# Side-chain substitutions in a minibinder against a DUF952 protein

The starting design was a 94-residue minibinder that laid a five-stranded sheet against a DUF952 domain-containing protein from Rhodospirillales. All structures and binding effects described here were computed, not measured.

Target sequence: MSDQPIYHLCPRSLWAVAESEGAFLGRPDLSRGETRAFLHLSTIAQVRESAERHCGGMTDLVLLVVDPGGLGTVLRWELSRDDELFPHLYGPLPLHAVIASHDLPLDSSGRHQFPPIETLYGNGG

Starting binder: SYAVRKAREYMLENGVKDEPFVLMLLITRGGEAEHLAFEVDNIEESLEIVEEHVDEMEDGDTVSVIIELDDGSFLVIRHEKENGEITVISYIAN

This is the structural model for those sequences.
């Protein structure tokens, strides 16, 4: 349903900036020379592939679990890789929308280990 | 300017090299927040951009400069304006 969490992947240090500054900036997409950034997020079905494509080898990767319900019109679903819709947030992510964070360690094969699906729904408080 | 001089001092003190890097800004104005990013060729180019945004600040605004350091940590230089005065602080986020 439309109320399921969405997810963002970032370095631990960047999440620490967000905790200090009161909003999450993320790393902007500069591939087109844009000076205004948006955050690229993923659904539960998309996020493991996002980690594989963009975060390989990172020893400090953090998964942010985001409640989309209060984000309003700055959250837009736009076509991206594989002609799939991805959630894009045009503005900083308010900290109260982040309902959980999880470290994603690398396993012996170099893949990031995700927590169980129950944990990813962010309802464990 | 004071803001530019402080930002330069913090960048140099924390090992920002005079070579290309990504400058990120978190800007809060009038209760709204904005995230910008720039590829810059050197410290002076980054300071020109910082000055442009700091010069536009009104009371209650913030401009935070965020730069990833070589070790993966982030240098943050936060400008806050209150009663016509700008304060500048810095910290390292790990």
């Amino acid at each position: 349903m439309s109320d399921q969490p969405i997810y963002h992947l970032c370095p631990r240090s960047l999440w620490a900036v967000a905790e200090s500054e009161g909003a999450f900036l993320g790393r902007p997409d500069l591939s087109r020379g844009e000076t205004r950034a948006f955050l690229h997020l993923s659904t539960i079905a998309q996020v493991r592939e996002s980690a594989e494509r963009h975060c390989g080898g990172m020893t400090d990767l953090v998964l942010l679990v985001v409640d989309p319900g209060g984000l309003g019109t700055v959250l837009r679903w736009e076509l991206s890789r594989d002609d799939e819709l991805f959630p894009h947030l045009y503005g900083p992510l308010p900290l109260h929308a982040v309902i959980a964070s999880h470290d994603l360690p690398l396993d012996s094969s170099g893949r990031h280990q995700f927590p169980p699906i129950e944990t990813l729904y962010g309802n464990g408080g | 300017s004071y803001a530019v001089r402080k930002a330069r001092e913090y960048m140099l003190e924390n090992g920002v090299k005079d070579e290309p890097f990504v400058l990120m800004l978190l800007i809060t104005r009038g209760g709204e927040a904005e995230h910008l990013a720039f590829e810059v060729d050197n410290i002076e180019e980054s300071l020109e951009i910082v000055e442009e945004h700091v010069d536009e600040m009104e009371d209650g605004d913030t401009v935070s400069v965020i730069i990833e350091l070589d070790d993966g940590s982030f240098l943050v230089i936060r400008h806050e304006k209150e009663n016509g005065e700008i304060t500048v602080i810095s910290y390292i986020a790990n």

The binder's first two strands met a stretch of target loops. Binder V22 and E39 touched target L30, M24 and A37 touched P28, and L26 and H35 lay against L25 and P92. Strands 3 to 5 covered a target helix, with binder I66, F74, V76 and A93 gathered around its V17, and S64, R78 and Y91 making polar contacts with its E21. Binder E34 and E68 formed salt bridges with target R36 and R27, respectively.

Each design was built on, and compared with, the best one so far, called the reference.

## F38M/S64D

With F38M/S64D, the predicted association with the target deteriorated sharply, and no reliable bound arrangement emerged. Binder F38, on strand 2, had touched target T35, while S64, on strand 3, had hydrogen-bonded to target E21. Aspartate would put a negative charge beside that glutamate, a plausible source of trouble, although F38M may also have contributed.

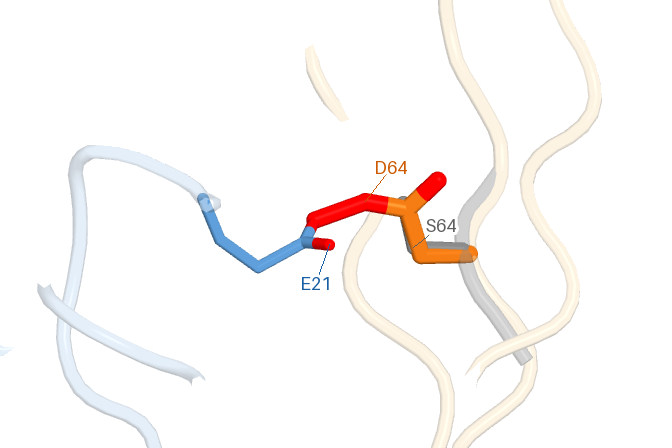
S64D is shown near target E21, with the old side chain gray, the new one orange and target residues blue, as in all the close-ups. Dashes in these pictures mark polar contacts in a single prediction; the description keeps to bonds found in a majority of the models.

## A33V

The A33V substitution spared predicted affinity. Both alanine and valine at this strand 2 position rested against target P92, so the extra methyl groups apparently fitted without offering anything useful. The starting design remained the reference.

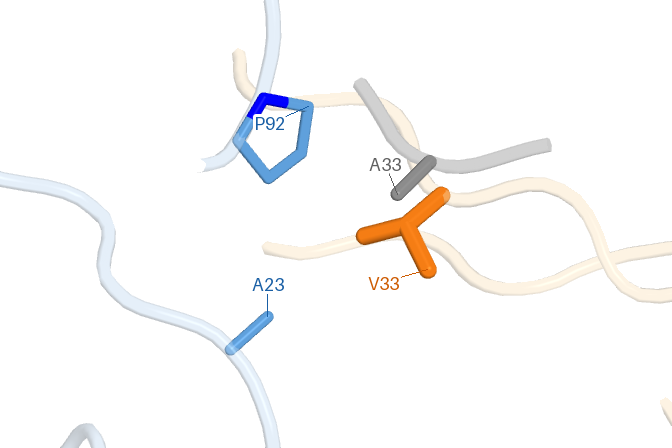
A33V is shown with target A23 and P92.

## H35E/F74I

The modelled grip of the H35E/F74I variant neither tightened nor loosened. On strand 2, glutamate kept histidine's hydrogen bond to the target L25 backbone and added one to G26, but lost contact with target A37. On strand 4, isoleucine met target S13, L14 and V17, as phenylalanine had. Elsewhere, binder Y91 gained a hydrogen bond to target S20, while binder F38 and A93 lost their contacts. Gains and losses may have cancelled, and neither substitution was kept.

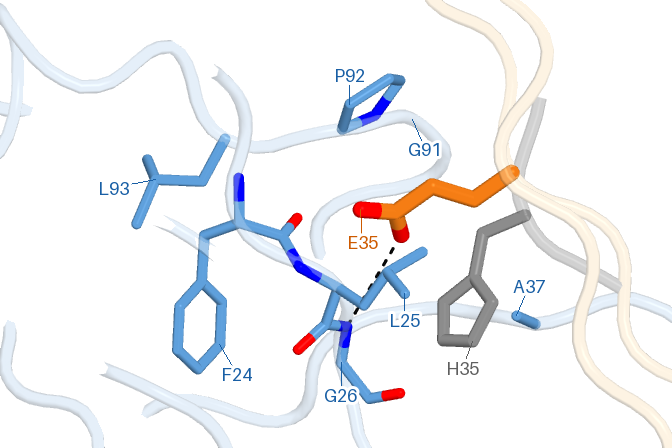
H35E is shown with target residues including L25, G26, A37 and P92.

## V22I

Taken alone, the V22I variant was predicted to bind about as tightly as the reference. Isoleucine preserved valine's hydrophobic contact from strand 1 to target L30, and its extra carbon found no new partner. It was not carried forward.

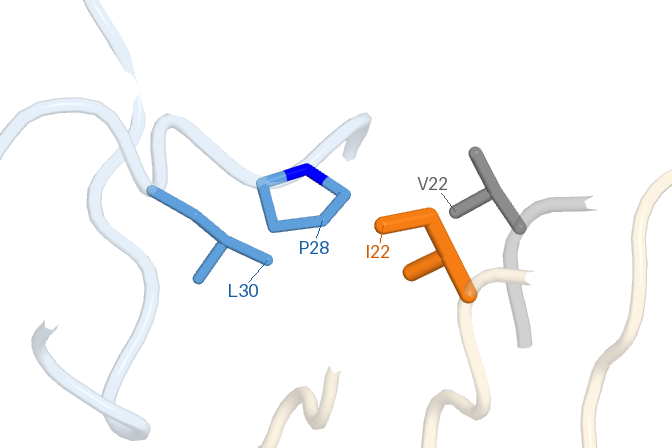
V22I is shown with target P28 and L30.

## S64E/S73N

The computed binding outcome for S64E/S73N was a large loss, with no trustworthy placement on the target. Binder S73, on strand 4, had only grazed target S13, whereas S64 had hydrogen-bonded to target E21. Both acidic replacements for S64 had now accompanied a collapse, which suggests repulsion from E21, though neither was tested alone.

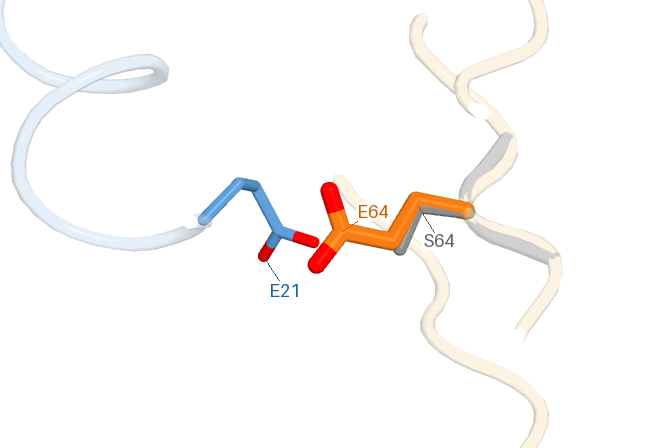
S64E is shown near target E21, with the variant laid onto the earlier design's pose.

## E68Y

Given E68Y, the binder was expected to bind far worse, and it could not be docked with confidence. Binder E68, on strand 3, had formed a salt bridge with target R27. Tyrosine removes the complementary charge and introduces a bulky ring, and either change could have been responsible.

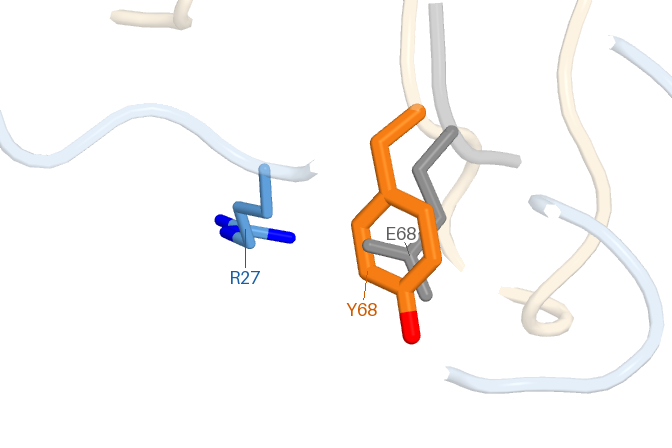
E68Y is shown with target R27.

## E34Y/I66F

With E34Y/I66F, the modelled association deteriorated severely, leaving no dependable complex to inspect. Binder E34 had paired with target R36, and I66, on strand 3, had nestled against target V17 and L25. Tyrosine cannot make that salt bridge, and phenylalanine may have crowded the space that isoleucine filled. Their effects could not be separated.

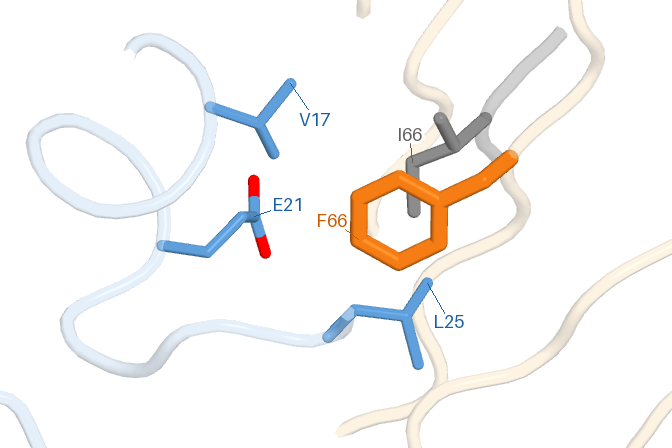
I66F is shown with target V17, E21 and L25.

## L26I/Y91R

The L26I/Y91R substitutions heavily compromised predicted affinity, and the binder's position became uncertain. Binder L26, on strand 1, had leaned on target L25 and P92. Binder Y91, on strand 5, had covered target S20 and hydrogen-bonded to E21. Arginine might seem a natural partner for a glutamate, but it lacks tyrosine's rigid ring, while isoleucine branches closer to the backbone than leucine. Either change in shape could have spoiled the fit.

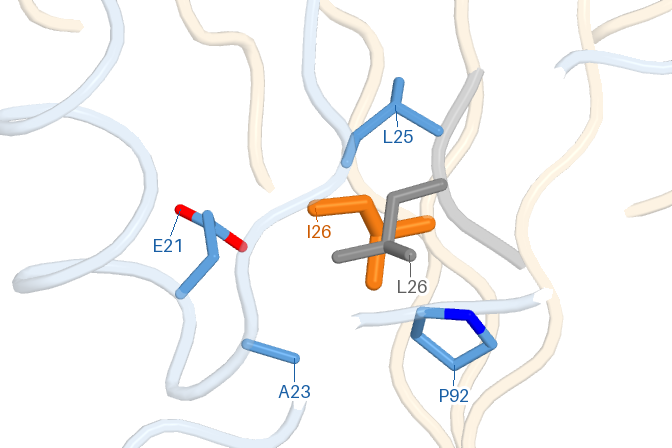
L26I is shown with target E21, A23, L25 and P92.

## E34D/R78K

The predicted grip of the E34D/R78K variant loosened. Both salt bridges survived, from binder D34 to target R36 and from K78, on strand 4, to target E21. However, binder H35 lost its hydrogen bond to the target L25 backbone, and V76 lost contact with E21. The shorter side chains may have held their partners at the cost of neighbouring contacts, so conserving charge was not enough.

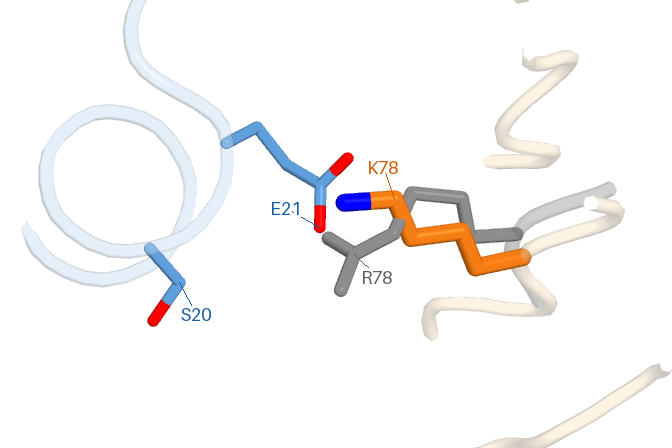
R78K is shown with target S20 and E21.

## F74Y

On its own, the F74Y variant was modelled as binding about as tightly as the reference. The ring still lay against target S13, L14 and V17, and the added hydroxyl gained no hydrogen bond to the target. Binder A37 picked up target L30, while the salt bridge from binder E68 to target R27 disappeared. That this cost little suggests E68Y may have suffered from more than a missing salt bridge. F74Y was not kept.

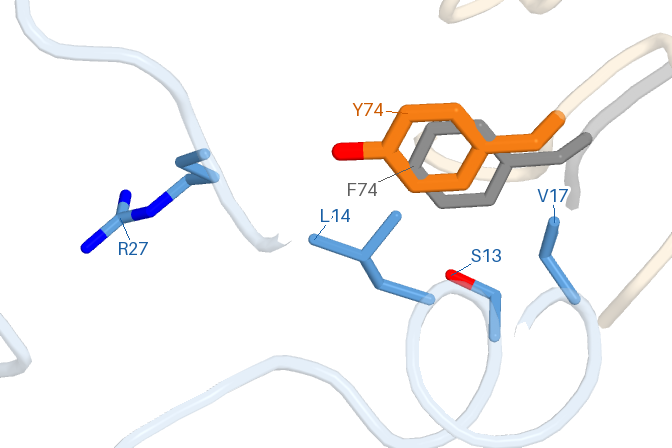
F74Y is shown with target S13, L14, V17 and R27.

## A93V

For A93V, the predicted binding outcome was a loss. Valine, on strand 5, touched the same target residues as alanine, A16 and V17, so the contacts alone did not explain it. A branched side chain may simply be too large where the sheet approaches the helix.

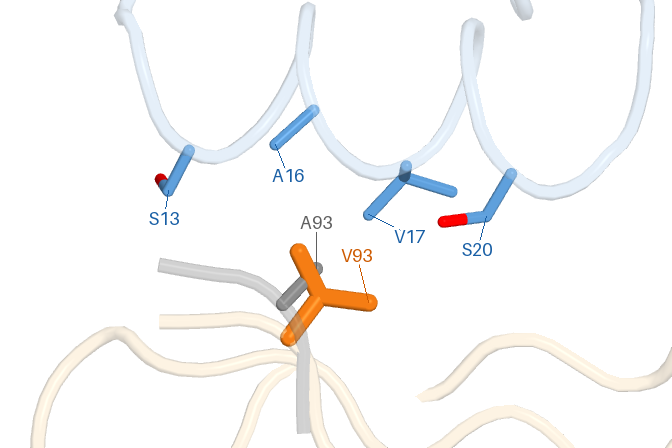
A93V is shown with target S13, A16, V17 and S20.

## E9A

With E9A, the binder was expected to bind no differently. This position lay on the binder's first helix, and neither residue made lasting contact with the target. The starting design stayed as the reference.

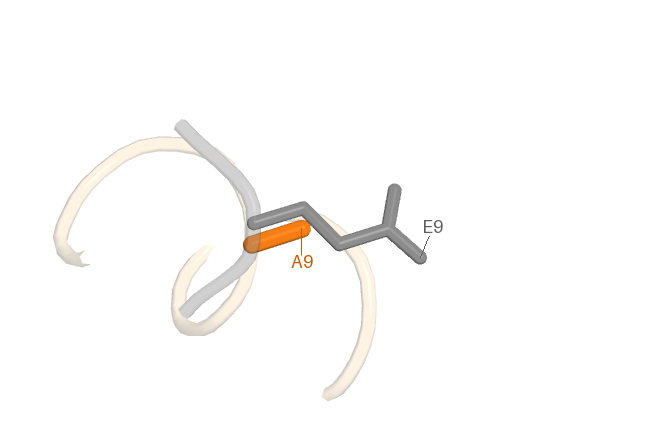
E9A is shown, with no target residue close enough to be drawn.

## V22M/E39D

With V22M/E39D, the computed association seemed to hold. Binder V22 and E39 had both touched target L30. Methionine contacted target P28 instead, and the shorter aspartate, on strand 2, had no steady partner. These L30 contacts therefore looked dispensable or replaceable, but the pair was not adopted.

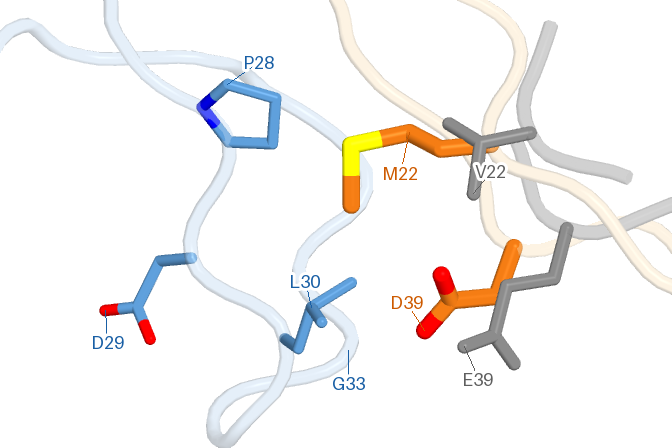
V22M and E39D are shown with target P28, D29, L30 and G33.

## M24Q/H35Q

The M24Q/H35Q substitutions greatly boosted predicted affinity, and this design became the reference. On strand 1, binder M24 had rested on target P28, whereas glutamine only brushed L25, G26 and P28. Binder Q35 kept histidine's contacts with target L25, A37 and P92, added G26, and hydrogen-bonded to the backbone of G26 instead of L25. Binder F38 lost touch with target T35.

Glutamine's flexible, neutral amide can both donate and accept hydrogen bonds, which may suit a loop with exposed backbone. Neither substitution was tested alone, so the credit belongs to the pair.

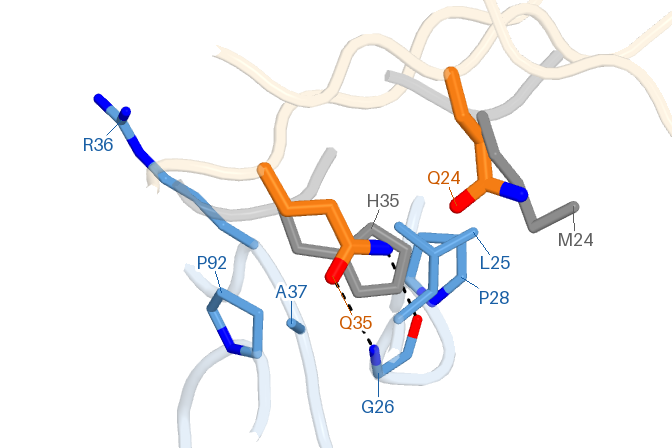
H35Q and M24Q are shown with target L25, G26, P28, R36, A37 and P92.

## F38N

The modelled grip of the F38N variant loosened. Binder F38 had no steady target contact in the new reference, and asparagine merely skimmed target E34 and T35. Farther away, binder R78 lost a hydrogen bond to the target S20 backbone. The effect may have been indirect, since asparagine supports a strand less well than phenylalanine.

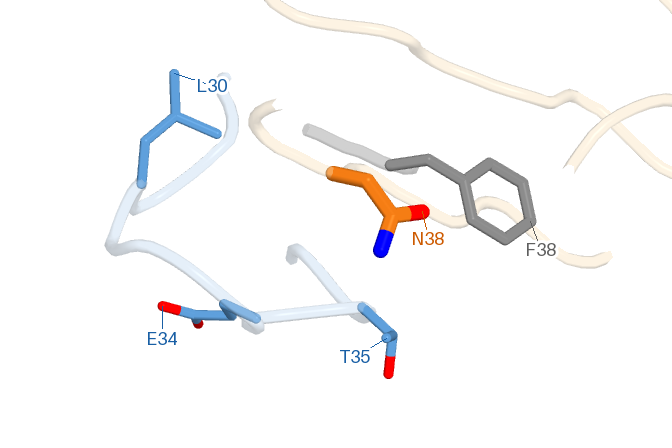
F38N is shown with target L30, E34 and T35.

## Q35F

Taken alone, the Q35F variant was predicted to bind less tightly than the reference. Phenylalanine retained target L25, A37 and P92 and reached P28, but gave up both the contact with G26 and the hydrogen bond to its backbone. Histidine, glutamate and glutamine had all bonded to this loop's backbone, suggesting that hydrophobic bulk could not replace a polar tip. Q35 stayed.

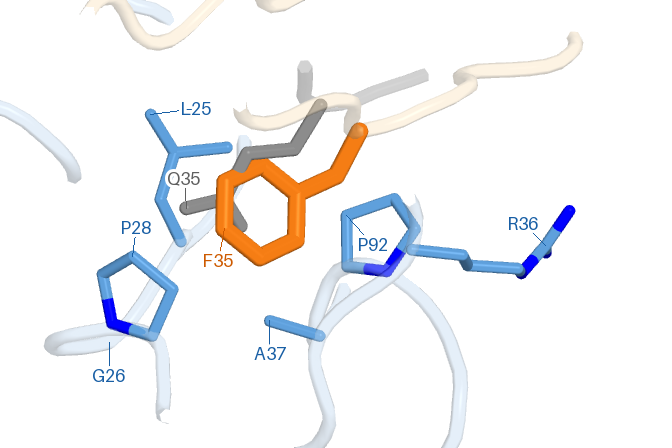
Q35F is shown with target L25, G26, P28, R36, A37 and P92.

## H79L/T87E

The computed binding outcome for H79L/T87E was a loss. Neither position, on strands 4 and 5 respectively, had a persistent target contact before or after. The neighbouring binder R78 stopped lying against target E21, hinting at a shift in the sheet, but the cause remained unclear.

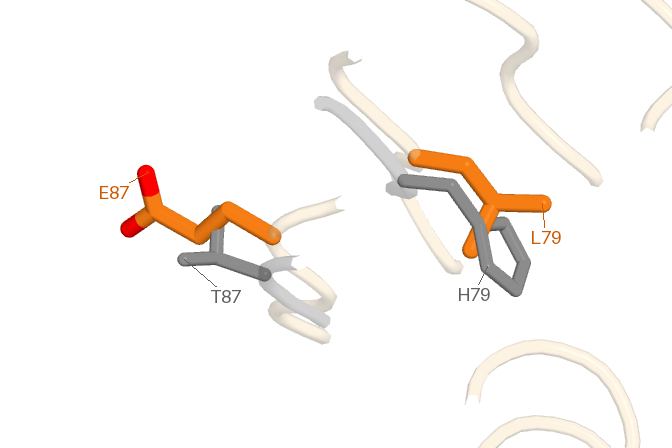
H79L and T87E are shown, with no target residue close enough to be drawn.

## F74V

Given F74V, the binder was expected to bind far better, and the substitution was kept. Valine met the same target residues as phenylalanine: S13, L14 and V17. The contacts changed at the loop instead. Binder Q24 settled against target L25 and hydrogen-bonded to the G26 backbone, while binder Q35 left G26 and bonded to the L25 backbone. Binder A37 lost target P28.

A compact side chain may have let the sheet seat differently. Isoleucine had brought no gain here, but it came with H35E and before the glutamines, so size and context cannot be disentangled.

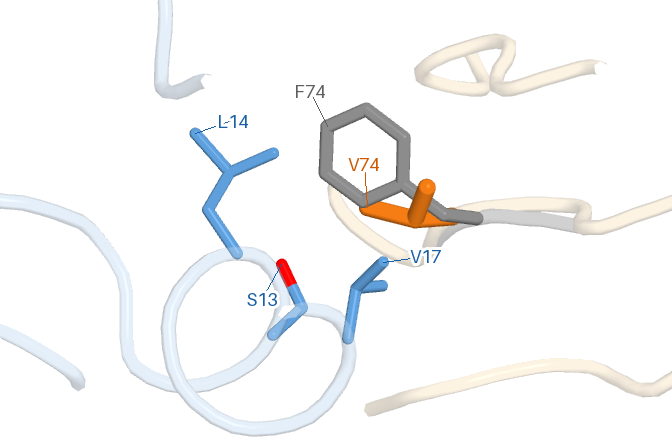
F74V is shown with target S13, L14 and V17.

## The resulting design

The best design overall carried M24Q/H35Q/F74V. It had a confidently modelled interface and was predicted to bind far better than the start.

Final binder: SYAVRKAREYMLENGVKDEPFVLQLLITRGGEAEQLAFEVDNIEESLEIVEEHVDEMEDGDTVSVIIELDDGSVLVIRHEKENGEITVISYIAN

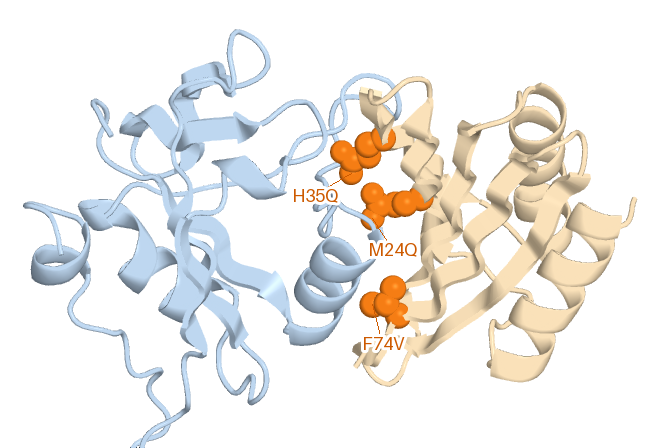
The whole final complex is shown with the target pale blue, the binder pale orange and the side chains that differ from the start as orange spheres.

## What this target wants from a binder

At the target's L25–G26 loop, the predictions favor polar side chains that reach the backbone, with glutamines at binder positions 24 and 35 the best combination tried. Against the helix at target S13, L14 and V17, they favor valine at binder 74, at least alongside those glutamines. Binder L26, I66 and V76 supplied the surrounding hydrophobic contacts.

Around target E21, the predictions favor keeping the binder's small neutral S64, its salt-bridging R78 and its hydrogen-bonding Y91, although each was changed only as part of a pair. Binder E68 remained a suitable partner for target R27.

They disfavor aromatic replacements at binder 35 and 68, valine at 93, asparagine at 38 and, probably, an acid at 64. Binder positions 9, 22, 33 and 39 tolerated the changes tried, but H79L/T87E cautions that residues outside the interface can still affect predicted binding.